A methionine sits amid leucines, an isoleucine and a tyrosine on a largely helical surface, with an arginine and a glutamate adding charge. This is the binding site on the target, an IS110 family transposase from Bacillales, possibly just one domain of it.

Target sequence: LDDNSPSKNDIKDAKVIAQLVKDGRYSVPNLLESVYAELRQGMTIHGWLTERLNRTKAKVHNWLDRYFPEFTDVFKSWEGQAALQVLSWKPLPYQLAGMNDDTILHEIKQGASRGVGPARVRDLKEAARTSMGIGTGARMAERELYLLLQEYHQLVQDIQRLEEELTELIQPIPG

The binder is a 113-residue nanobody, starting from this sequence: DVQLVESGGGLVQPGGSLRLSCAASESLENYFIMAWYRQGPGEQRELVAVILLNGTAYYADSVKGRFTISRDNAKNMVYLLMSNLRPEDTAVYYCNRLDREPWGQGTQVTVSS

All structures and outcomes here are computed by structure prediction, not measured. Numbering runs sequentially along each chain and follows no antibody scheme. Each trial makes one substitution in the baseline, the best design so far.

## Trial 1: F32H

Binder F32, in CDR1, lies against target M43, H46, E163 and L166. What happens when histidine takes its place?

Result: The design ranks far lower, and the baseline stays. The variant cannot be placed reliably on the target. A smaller, more polar ring is probably a poor partner for the nonpolar M43 and L166.

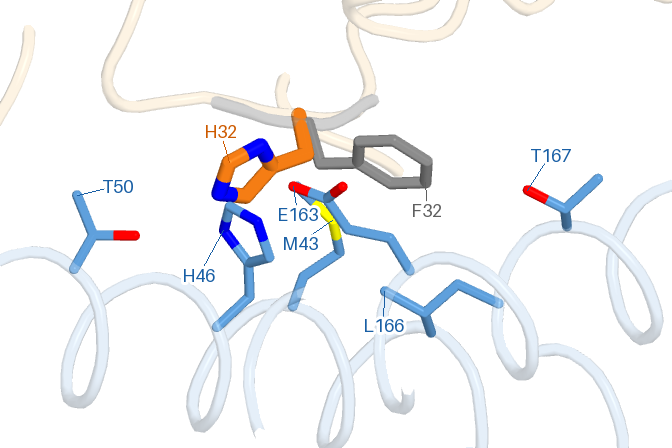
F32H laid onto the baseline pose near target M43, H46, E163 and L166, with the old side chain gray, the new one orange and target residues blue. Dashes in these pictures mark polar contacts in a single prediction; the text counts only contacts that most of the models share.

## Trial 2: L52T

In CDR2, binder L52 rests on target T167 and I170. How does a shorter, more polar threonine fare?

Result: L52T is predicted to stabilize the complex and joins the baseline. T52 only grazes those residues, while binder T56 now meets T167. Less bulk here may let the neighboring part of the loop settle against the helix.

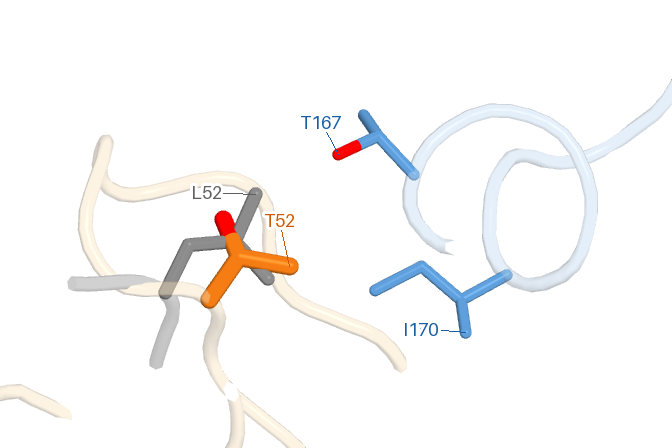
L52T beside target T167 and I170.

## Trial 3: D99G

Binder D99, in CDR3, lies against target R40, forming a salt bridge and a backbone hydrogen bond with it. What follows when glycine removes the side chain?

Result: The substitution is predicted to be severely damaging and is dropped. No dependable binding arrangement emerges. Losing the charge pair is the likely cause, though glycine may also loosen the loop.

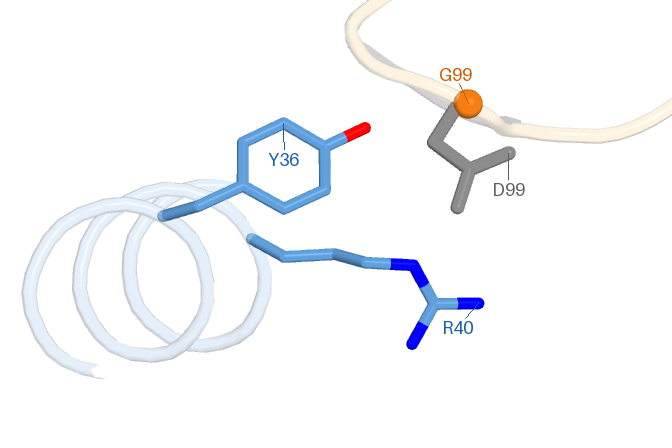
D99G laid onto the baseline pose, with target Y36 and R40.

## Trial 4: Y58R

Binder Y58, in CDR2, touches target L31 and hydrogen-bonds to its backbone. What does a flexible, positively charged arginine do here?

Result: The design ranks higher and becomes the baseline. R58 lies along target L32 and I170 and hydrogen-bonds to the backbone of L169. Binder I33 also gains contact with target L166, and binder L47 with target L32. Removing the rigid ring may let this face of the nanobody fit more closely.

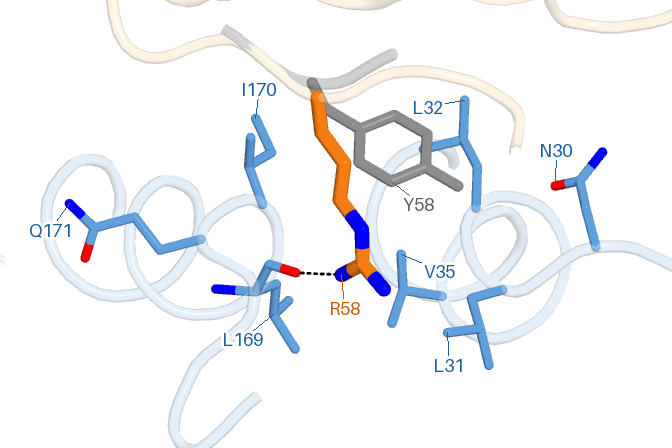
Y58R among target L31, L32, L169 and I170.

## Trial 5: T56M

Binder T56, in CDR2, now contacts target T167, I170 and Q171. Does a longer, nonpolar methionine change the ranking?

Result: T56M is predicted to be tolerated, ranking about level, and is not kept. M56 meets the same residues, and binder L98 picks up target M43. The extra length apparently offers little that threonine does not already supply.

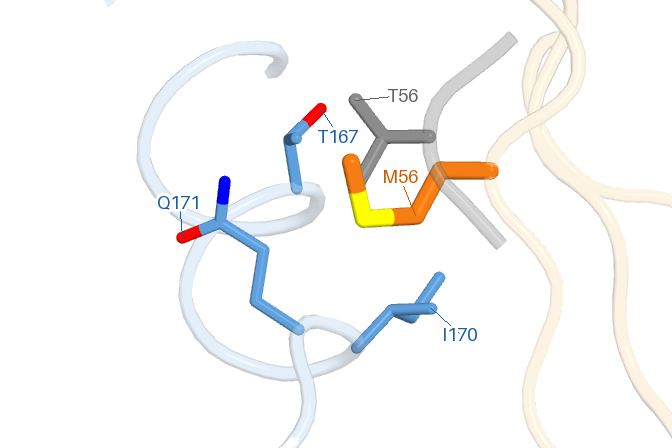
T56M with target T167, I170 and Q171.

## Trial 6: I33F

In CDR1, binder I33 sits against target M43, L166 and I170. How does a larger, aromatic side chain suit this hydrophobic patch?

Result: I33F is predicted to destabilize the complex greatly, so isoleucine stays. F33 keeps those partners and adds target L39, and other contacts appear elsewhere. However, binder F32 loses target M43, binder L47 loses target Y36, and binder T56 loses target I170. The ring seems to fit at the expense of the surrounding interface.

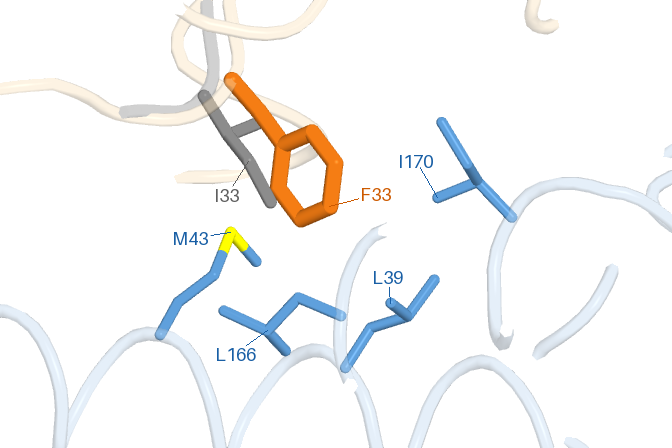
I33F amid target L39, M43, L166 and I170.

## Trial 7: F32I

The ring of binder F32 touches target M43, H46, E163 and L166. What is the effect of isoleucine, also hydrophobic but branched?

Result: The variant ranks far below the baseline and is set aside. I32 reaches the same residues, and binder L98 and D99 even gain backbone hydrogen bonds to target R40. The contacts do not explain the drop, although a flat ring may fill this space better.

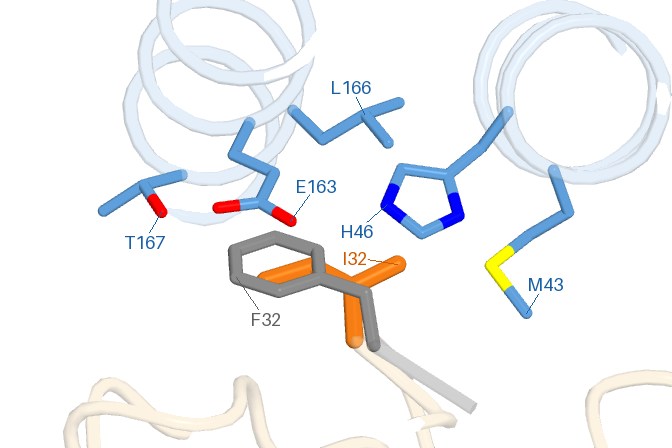
F32I facing target M43, H46, E163 and L166.

## Trial 8: Y59F

Binder Y59, in CDR2, only brushes target L32. Does removing its hydroxyl matter?

Result: The ranking is essentially unchanged, and the baseline keeps tyrosine. F59 is just as peripheral, while binder L98 gains contact with target M43. The hydroxyl probably contributes little to the interface.

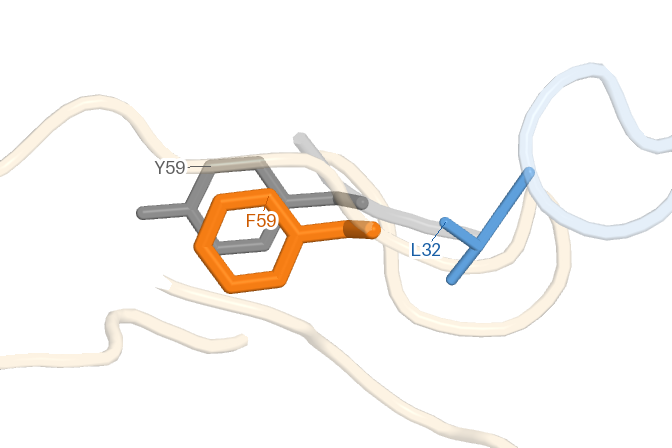
Y59F near target L32.

## Trial 9: F32K

Binder F32 has the acidic E163 among its target partners, alongside M43, H46 and L166. How does a positively charged lysine fare there?

Result: F32K is predicted to be highly damaging and is discarded. The nanobody's position becomes uncertain. Any attraction to E163 presumably fails to repay the loss of the ring and the cost of placing a charge against nonpolar side chains.

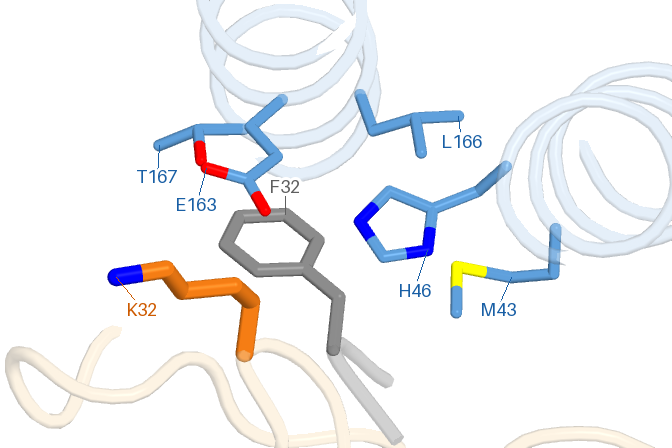
F32K with target M43, H46, E163 and L166.

## Trial 10: R58I

Binder R58 contacts target L32 and I170 and hydrogen-bonds to the L169 backbone. What happens with isoleucine, whose side chain is purely nonpolar?

Result: The two designs rank about equally, and R58 remains. I58 touches target L31, L32 and I170 without the hydrogen bond. Binder I33 loses target L166 and I170, and binder V50 also loses I170. The even outcome suggests that arginine's charge is dispensable.

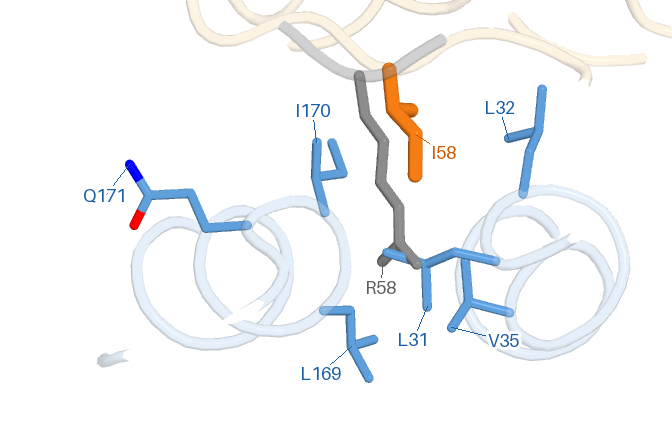
R58I beside target L31, L32, L169 and I170.

## Trial 11: L98W

Binder L98, in CDR3, nestles against target Y36, L39 and R40. What does the much larger tryptophan do?

Result: The design ranks lower and is not carried forward. W98 touches target L39, R40 and M43, and the nanobody shifts. Binder Y37 loses its hydrogen bond to target Y36, while binder F32 and I33 lose target H46 and L166, respectively. The bulky ring likely pushes the binder out of its earlier fit.

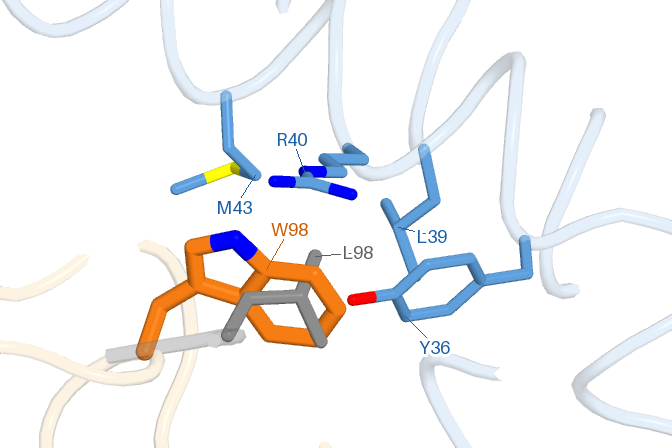
L98W among target Y36, L39, R40 and M43.

## Trial 12: T52S

Binder T52 makes only glancing contact with target T167 and I170. What comes of trimming a methyl group to give serine?

Result: T52S is predicted to be tolerated, with no clear gain, so threonine stays. S52 touches the same residues just as lightly. Once leucine's bulk is gone, further trimming seems to matter little.

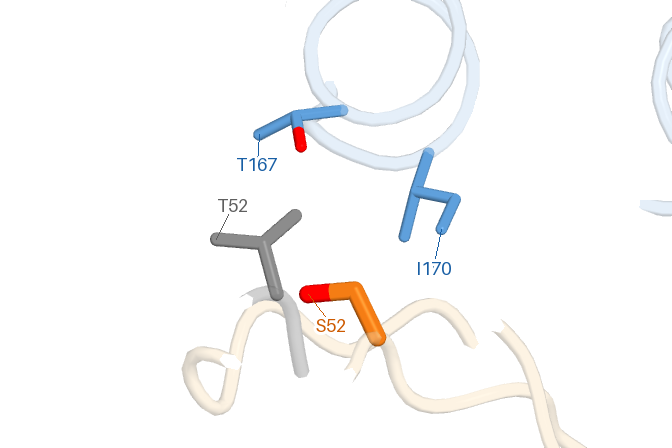
T52S near target T167 and I170.

## Trial 13: F32R

Binder F32 still lies against target M43, H46, E163 and L166. How does arginine, with its flat, charged tip, compare?

Result: F32R is predicted to destabilize the complex strongly, and the baseline stands. The prediction yields no trustworthy placement. Taken with histidine, isoleucine and lysine, this suggests that the spot favors a side chain both aromatic and nonpolar.

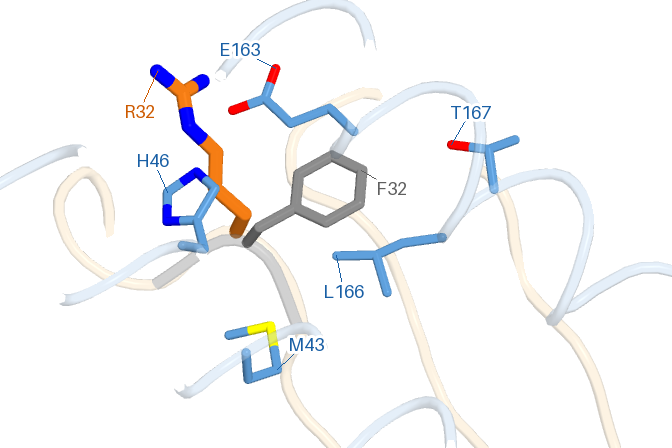
F32R beside target M43, H46, E163 and L166.

## Trial 14: R58S

Binder R58 stretches across target L32 and I170 to hydrogen-bond with the L169 backbone. What happens with a small, polar serine?

Result: R58S is predicted to be advantageous and enters the baseline. S58 touches target I170 and hydrogen-bonds to its backbone, while binder I33 loses contact with I170. A short side chain may make a backbone hydrogen bond without tyrosine's bulk or arginine's flexibility, and isoleucine's side chain cannot make one at all.

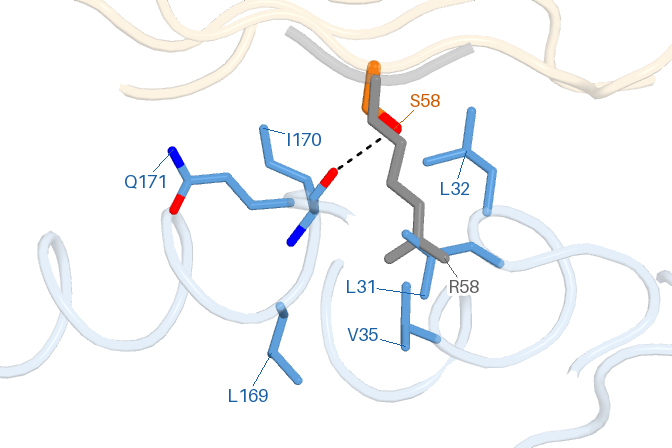
R58S with target L31, L32, L169 and I170.

## Trial 15: I33E

Binder I33 now rests on target M43. What is the effect of a negatively charged glutamate?

Result: The design ranks far lower, and I33 is retained. No reliable arrangement of the complex is found. Burying a carboxylate beside methionine and the nearby leucines would probably strip away its water without providing a charged partner.

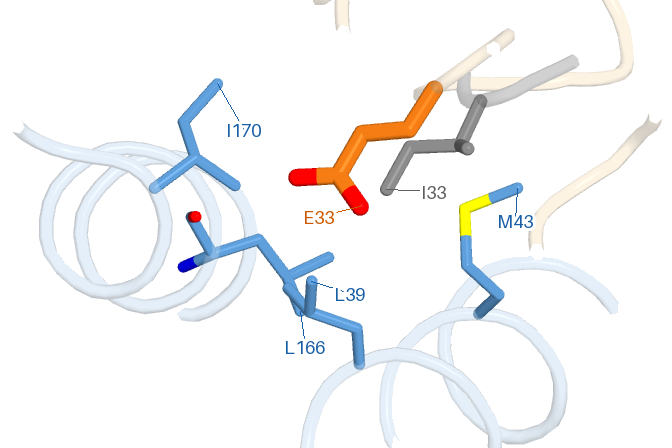
I33E near target L39, M43, L166 and I170.

## What the predictions favor

The best design carries L52T and Y58S, the latter reached by way of arginine. It ranks far higher than the start, and its interface is predicted with moderate confidence.

Final sequence: DVQLVESGGGLVQPGGSLRLSCAASESLENYFIMAWYRQGPGEQRELVAVITLNGTASYADSVKGRFTISRDNAKNMVYLLMSNLRPEDTAVYYCNRLDREPWGQGTQVTVSS

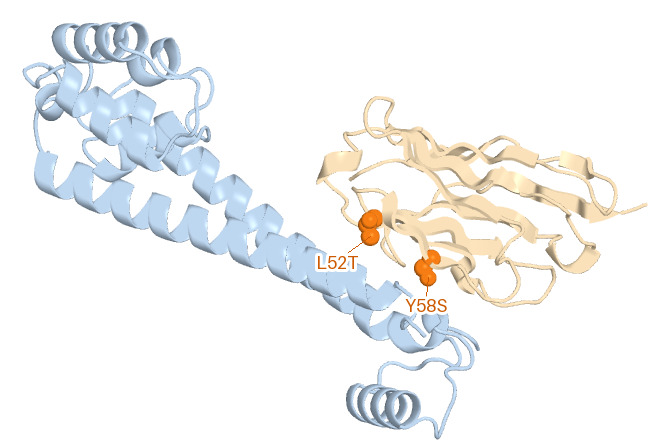
The whole final complex, with the target pale blue, the binder pale orange and side chains that differ from the start as orange spheres.

The predictions favor a hydrophobic center around target M43, with a nonpolar aromatic ring at binder position 32 and medium-sized aliphatic side chains at 33 and 98. Beside it, they favor an acidic residue at binder position 99, paired with target R40. Binder Y37, L47 and V50 extend the modelled interface over target Y36, L32 and I170, though no trial tests them.

In the binder's CDR2, the preference is for small side chains: threonine or serine at 52, and serine at 58, where it can hydrogen-bond to the target backbone. Methionine at 56 and phenylalanine at 59 make little difference. The predictions argue against replacing F32, putting charge at 32 or 33, crowding 33 or 98 with large rings, and removing the side chain of D99.